Side-chain changes in a nanobody against a bacterial HTH arsR-type domain-containing protein

The site on this bacterial HTH arsR-type domain-containing protein posed a mixed chemical problem. Nonpolar helical side chains lay among arginines, a glutamate and a glutamine, beside a loop of small residues, so a binder had to cover greasy surface without burying polar groups unpaired. All structures here were computed, and every statement about binding came from a prediction of the interface, not from measurement.

Target sequence: MQARATGPTIDDVFHALGDPTRRAIVERLSQRPESMSDLAAPFDMSLAAVGQHVQVLERSGLVRTEKIGRTRTCEINPLGMALARQWLEARRRLWETRFDRLADFLGENEDGAD

Starting nanobody: QVQLQESGGGLVQAGGSLRLSCAASGTISIDDVMGWYRQAPGKEREFVATIFTDGETLYADSVKGRFTISRDNAKNTVYLQMNSLKPEDTAVYYCAVARVGYTLSLDNPSYWGQGTQVTVSS

The predicted pose of the binder on its target:
Amino acid sequence: MQARATGPTIDDVFHALGDPTRRAIVERLSQRPESMSDLAAPFDMSLAAVGQHVQVLERSGLVRTEKIGRTRTCEINPLGMALARQWLEARRRLWETRFDRLADFLGENEDGAD
Amino acid sequence: QVQLQESGGGLVQAGGSLRLSCAASGTISIDDVMGWYRQAPGKEREFVATIFTDGETLYADSVKGRFTISRDNAKNTVYLQMNSLKPEDTAVYYCAVARVGYTLSLDNPSYWGQGTQVTVSS
Repeated sequence: MQARATGPTIDDVFHALGDPTRRAIVERLSQRPESMSDLAAPFDMSLAAVGQHVQVLERSGLVRTEKIGRTRTCEINPLGMALARQWLEARRRLWETRFDRLADFLGENEDGAD
Repeated sequence: QVQLQESGGGLVQAGGSLRLSCAASGTISIDDVMGWYRQAPGKEREFVATIFTDGETLYADSVKGRFTISRDNAKNTVYLQMNSLKPEDTAVYYCAVARVGYTLSLDNPSYWGQGTQVTVSS
């Protein structure tokens, strides 16, 4: 039986970003940390509803929350973005390799392109 | 199979500096990232720093501005320059490889080094 990994996965990140409200929360927090209550105001949502979105974002590693005094503050967690970026970069590099192989194939009876 | 060998640990006074090295042998895939973790006595192992395939870096908040991770791709080696060391940096430092992809994450590395002790005296 396979034990579940304790940290977020790439699946968690893309699931979290698949929701437009959660993307908007991430965009807002990308500019500065905000308290949970301040974060809730612009979305015309209850604190509980924003809290549900923030929990999904926190599980994905895109957001961290921290109790500083009596205030719960939300901020970007660079882990989730780093996972997504690394995965996308690997795919881009593999795709570039495919183009390089095609260029080599098309030029095998000719000089290579410069 | 990846084998990791750390070096560079030791005893240093607070405010001092150390540089750790980690040489990797074996096969490292495009989805693998190397990084540093540490475990202080009586505490859980925690993430310290990693360097991604494109050269971007990520640091734990507790070490930002004081530690710098770097890489020499020709030698398959990562380094951790540790400046302005504090007694709370005392820990065994581990080099690790994490596979970023399907089910694996940065928090659950696939391969670990043996660790190197760093002790910061006050």

Residues were numbered sequentially along each chain, not by an antibody scheme. In the starting model, the nanobody's first binding loop, CDR1, placed I30 against target A90 and R93 and paired D31 with target R91. CDR2 covered target residues between P78 and R93, while CDR3 reached target G7, L79 and L83. All three loops met target Q86. Each step modified the best design so far, and changes were carried forward only when predicted binding strengthened.

Step 1, S105I+D107E, weakened predicted binding. In CDR3, S105 had rested on target G7, and D107 had grazed target T6 and G7. The variant could not be placed on the target with confidence. Larger side chains may have crowded this loop, but neither change was tested alone.

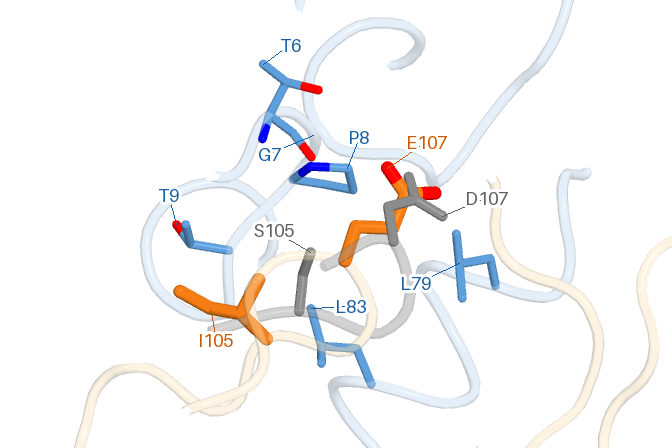
S105I+D107E near target T6, G7, P8 and T9, with old side chains gray, new ones orange and target residues blue. Throughout, dashed lines are the polar contacts of just the one model drawn; the discussion ignores those that don't recur across predictions.

Step 2 introduced T53P+L106Y, and predicted binding was weaker. T53 in CDR2 had hydrogen-bonded to target Q86 through both backbone and side chain, while L106 in CDR3 lay against target L79. No reliable pose emerged. Proline lacks both a hydroxyl and a backbone NH, so it plausibly disturbed that bonding, although the bulkier tyrosine could also have contributed.

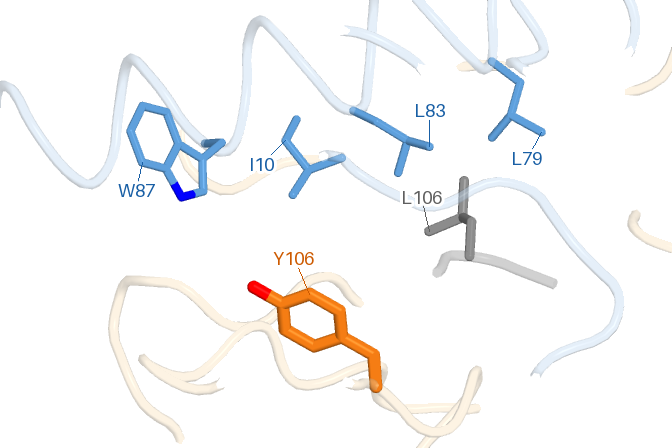
L106Y near target I10, L79, L83 and W87, with the variant laid onto the earlier pose.

In step 3, I30F gave stronger predicted binding and was kept. This CDR1 residue retained its backbone hydrogen bond to target Q86 and its packing against A90 and R93, and now reached target L94 too. The larger ring probably covered more nonpolar helix surface. Elsewhere, binder S105 met target T9 and binder D107 bonded to the target G7 backbone, while binder L106 left target L79.

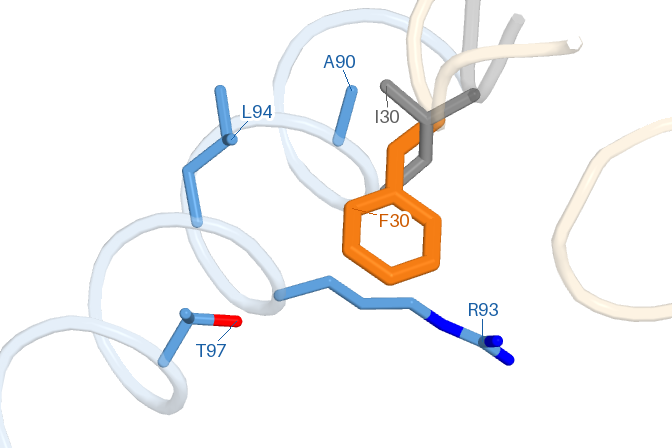
I30F beside target A90, R93, L94 and T97.

With F52L+T53Q+L58V+S105R in step 4, predicted binding fell. The three original CDR2 residues had together contacted target L79, A82, Q86 and R93, and binder S105 had touched target T9. The changes shrank two nonpolar side chains, lengthened a polar one and added positive charge. Without a dependable pose, their effects could not be separated.

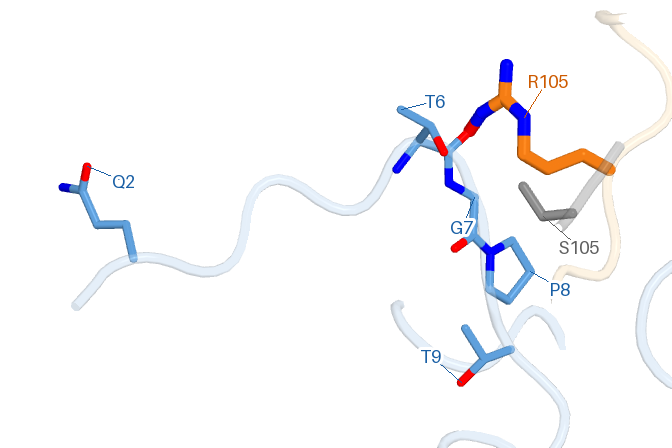
S105R near target T6, G7, P8 and T9.

Step 5 made the single change T53D, which left predicted binding much weaker. The threonine had hydrogen-bonded to target Q86 and R93, whereas the aspartate variant had no trustworthy placement. One possible cause was the new negative charge directly beside binder D54, which itself lay against the acidic target E89.

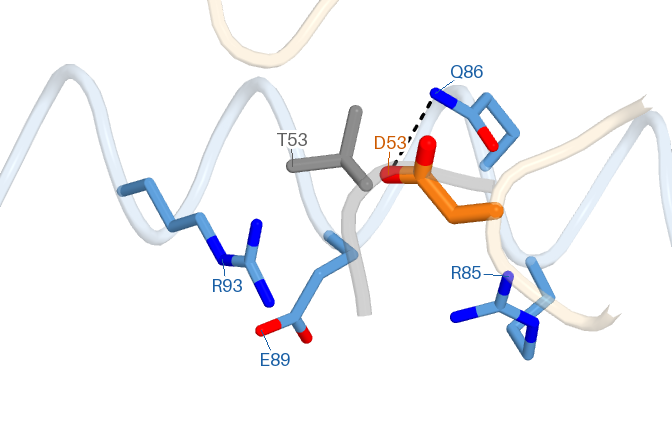
T53D among target R85, Q86, E89 and R93.

F30L+D107G, in step 6, lowered predicted binding. It removed the CDR1 ring that covered target A90, R93 and L94, along with the CDR3 carboxylate that bonded to the target G7 backbone. Either loss might have mattered, as might the flexibility of glycine, but the modelled complex was too uncertain to tell.

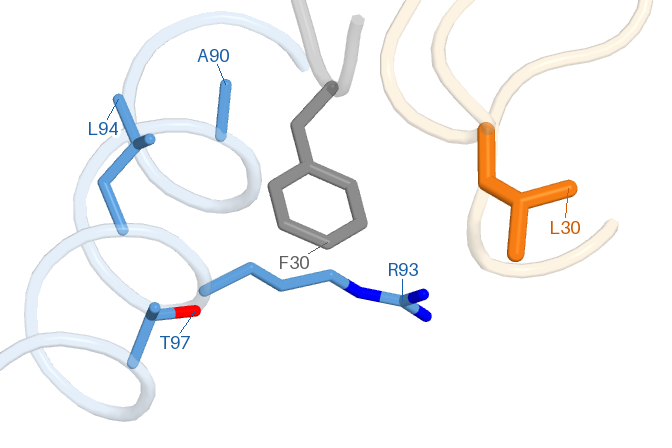
F30L near target A90, R93 and L94, with the variant laid onto the earlier pose.

Step 7 combined F30L+D31S+G101S+S105N and produced much weaker predicted binding. Besides giving up the F30 ring, the binder lost the charge through which D31 had formed a salt bridge with target R91. In CDR3, G101 had only skirted target I10 and W87, and S105 had lain on target T9. Altering both CDR1 contacts may have been costly, though no credible pose was available to support this.

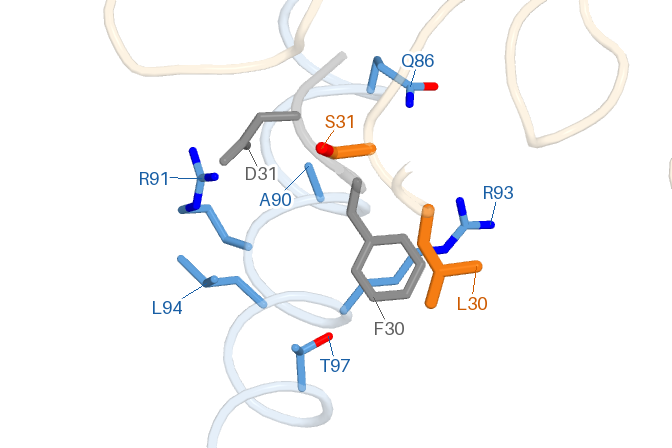
F30L+D31S beside target A90, R91, R93 and L94.

In step 8, T53D+D54N strengthened predicted binding, and both changes were retained. The salt bridge to target R85 moved from binder position 54 to D53, which kept a backbone hydrogen bond to target Q86, while binder N54 rested against R85. Binder Y102 gained packing on target T9 and I10 and a backbone bond to I10, whereas binder E56, S105 and D107 lost contacts. Since T53D alone had been very unfavorable, D54N made the difference in this setting, perhaps by relieving repulsion between adjacent carboxylates.

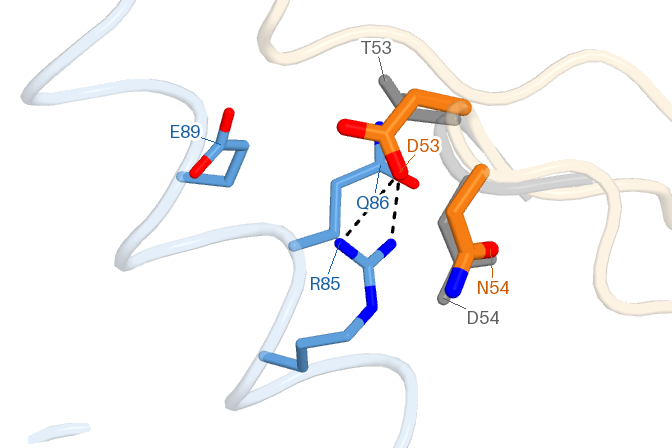
T53D+D54N near target R85, Q86 and E89, with the old binder laid onto the new pose.

After Y102F+S105Y in step 9, predicted binding dropped sharply. Y102 in CDR3 had lain along target T9, I10 and D11 and hydrogen-bonded to D11, while binder S105 had just brushed target T6 and L83. The variant's position was unresolved. Removing the tyrosine hydroxyl may have cost the D11 bond, and a large ring at 105 may have lacked room.

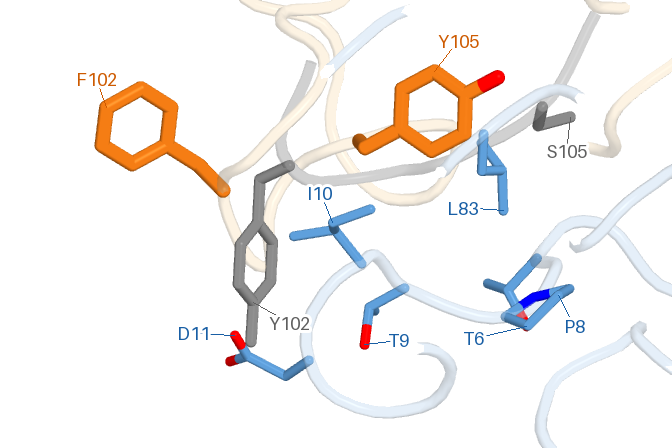
Y102F+S105Y near target T6, T9, I10, D11 and L83.

Step 10, L58I+V100L, yielded stronger predicted binding and became the best design so far. In CDR2, I58 contacted target P78 as well as L79. In CDR3, valine had packed only against target L83, whereas the longer leucine also reached Q86 and W87. Both changes appeared to extend nonpolar packing, so neither could take sole credit.

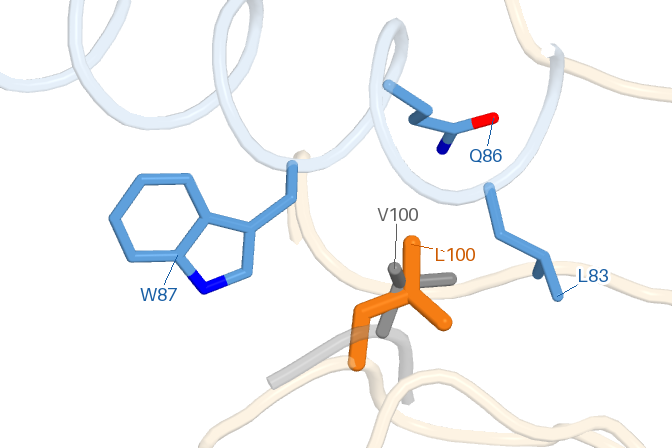
V100L beside target L83, Q86 and W87.

For F30Y+D53W, step 11, predicted binding was much weaker. Binder Y30 lost the contact with target A90 and the backbone bond to Q86. Binder W53 hydrogen-bonded to target Q86 and lay against E89 and R93, but could not replace the salt bridge to R85. The pose shifted, possibly to accommodate the added bulk, and binder N54 and E56 now bonded to target Q86 while binder I58 left target P78.

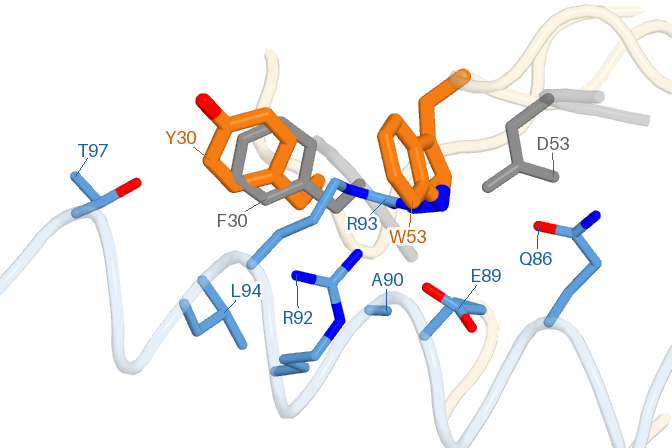
F30Y+D53W near target Q86, E89, A90, R93 and L94.

Step 12 brought I58Q+S105G, with weaker predicted binding. Binder Q58 still contacted target P78 and L79, and position 105 remained peripheral. Binder L106 lost its packing on target L79, although binder D53 gained a salt bridge to target R93. A polar amide probably suited the proline and leucine patch less well, but glycine might also have loosened CDR3.

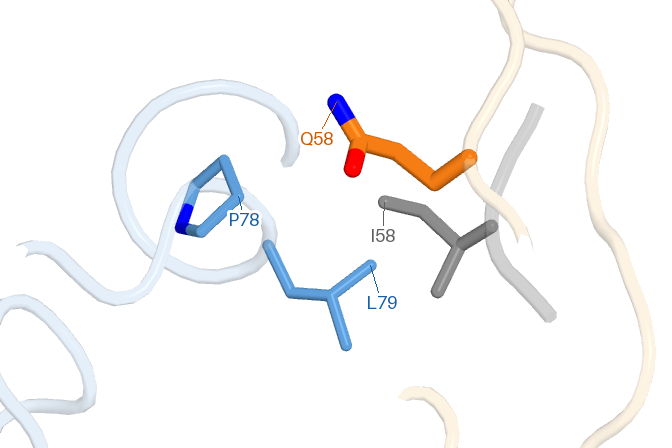
I58Q beside target P78 and L79.

In step 13, F30I+L100V restored two starting residues and reduced predicted binding. Binder I30 no longer reached target L94, binder V100 no longer reached target W87, and binder D32 lost a backbone bond to target Q86. The result agreed with steps 3 and 10, suggesting that the larger side chains covered useful surface.

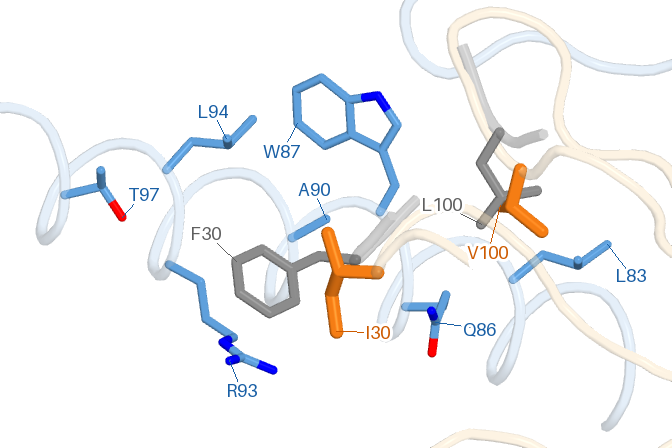
F30I+L100V near target L83, Q86, W87, A90, R93 and L94.

Step 14 applied F52L+I58W+A98V+G101T; predicted binding grew stronger, and all four were kept. In CDR2, L52 held target A82 but gave up L83 and Q86, while W58 set a broader ring on target P78 and L79. In CDR3, position 98 made no persistent target contact before or after, and T101 lost the backbone bond that glycine had made to target W87. Binder T103 gained hydrogen bonds to the target backbone at T6 and P8, and binder N108 at T6, as binder Y102 withdrew from target T9 and I10. The tryptophan or the rearranged CDR3 contacts could have explained the gain, but no change was isolated.

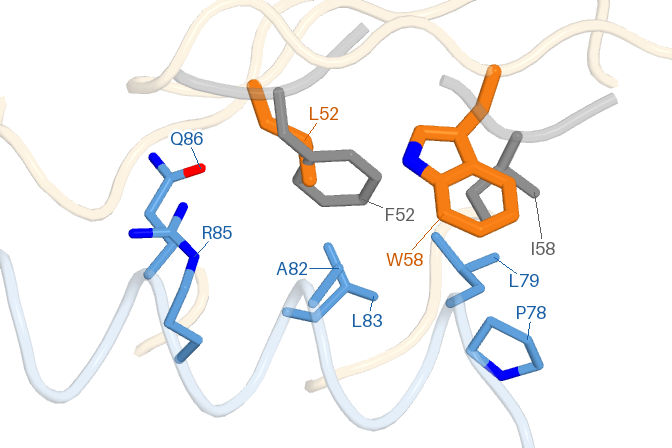
F52L+I58W beside target P78, L79, A82, L83 and Q86.

D53N+T101R made predicted binding weaker in step 15. Binder N53 kept the backbone bond to target Q86 but lost the salt bridges to R85 and R93, and binder F30 exchanged contact with target L94 for E89. Binder R101, like threonine, scarcely met target W87. The missing negative charge was the likelier cause, though an added arginine near this arginine-rich helix may also have hurt.

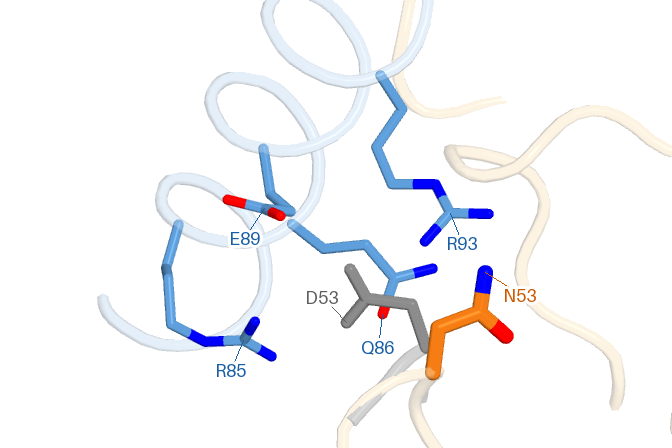
D53N among target R85, Q86, E89 and R93.

With D32F+L52R+W58L+S105N, step 16 greatly weakened predicted binding. Binder L52 had rested on target A82 and binder W58 on target P78 and L79, whereas D32 in CDR1 and S105 in CDR3 had made only glancing contact. No convincing pose was obtained. Placing a charge on that nonpolar patch while shrinking its aromatic cover offered one explanation.

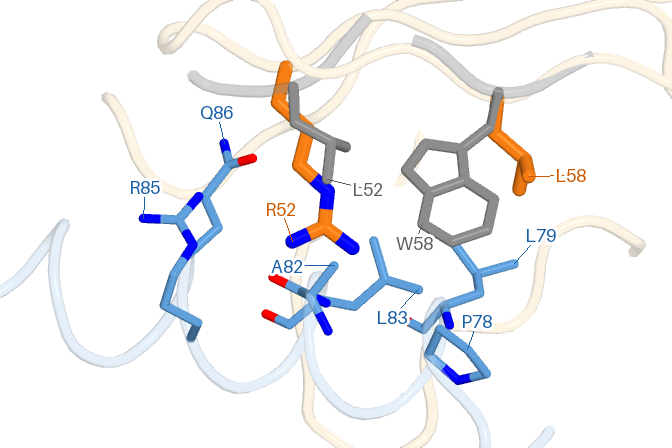
L52R+W58L near target P78, L79 and A82, with the variant laid onto the earlier pose.

Step 17, F30Y+D31N+D53E+Y102L, resulted in much weaker predicted binding. Binder Y30 missed target L94, and binder N31 lost the salt bridge to target R91. Binder E53, though still acidic, bridged neither target R85 nor R93, perhaps because it was too long. Position 102 stayed marginal. Binder E56 gained a salt bridge to target R85, which apparently did not offset these losses.

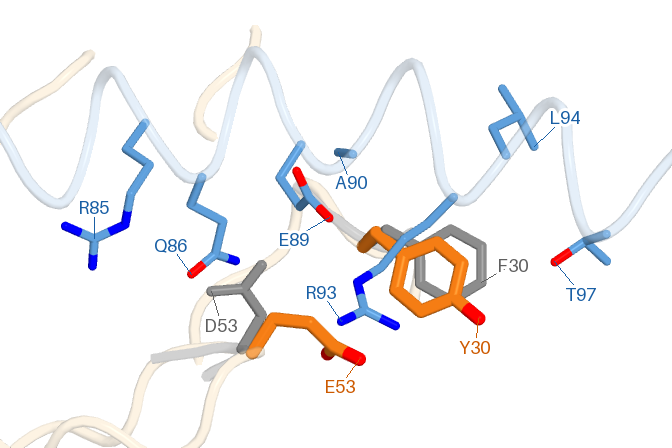
F30Y+D53E beside target R85, Q86, A90, R93 and L94.

The best design overall came from step 14 and carried I30F+F52L+T53D+D54N+L58W+A98V+V100L+G101T. Its interface was modelled with confidence, and its predicted binding was much stronger than that of the starting nanobody.

Final nanobody: QVQLQESGGGLVQAGGSLRLSCAASGTISFDDVMGWYRQAPGKEREFVATILDNGETWYADSVKGRFTISRDNAKNTVYLQMNSLKPEDTAVYYCAVVRLTYTLSLDNPSYWGQGTQVTVSS

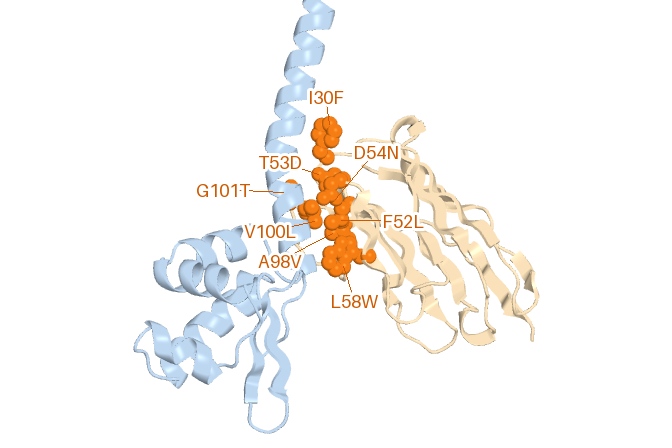
The whole final complex, with the target pale blue, the binder pale orange and side chains differing from the start as orange spheres.

Taken together, the predictions favored broad nonpolar coverage of the target's helical surface: binder F30 on target A90, R93 and L94, binder L100 on target L83 and W87, and binder W58 and L52 on target P78, L79 and A82. Of these, only F30 was supported by a single change. They also favored well-placed short acids, with binder D31 facing target R91 and binder D53 between target R85 and R93, next to a neutral residue at binder position 54. The binder backbone at 30 and 53 engaged target Q86. In CDR3, T103, L104 and N108 hydrogen-bonded to the backbone of the target's N-terminal loop, while L104 and L106 covered target L83.

The predictions disfavored adjacent aspartates at binder positions 53 and 54. On the less direct evidence of combined changes, they also argued against leucine or tyrosine at 30, neutralizing D31, replacing D53 once its salt bridges had formed, and polar or charged side chains at 52 and 58. Every variant that replaced binder S105 had weaker predicted binding, although that serine was never changed alone.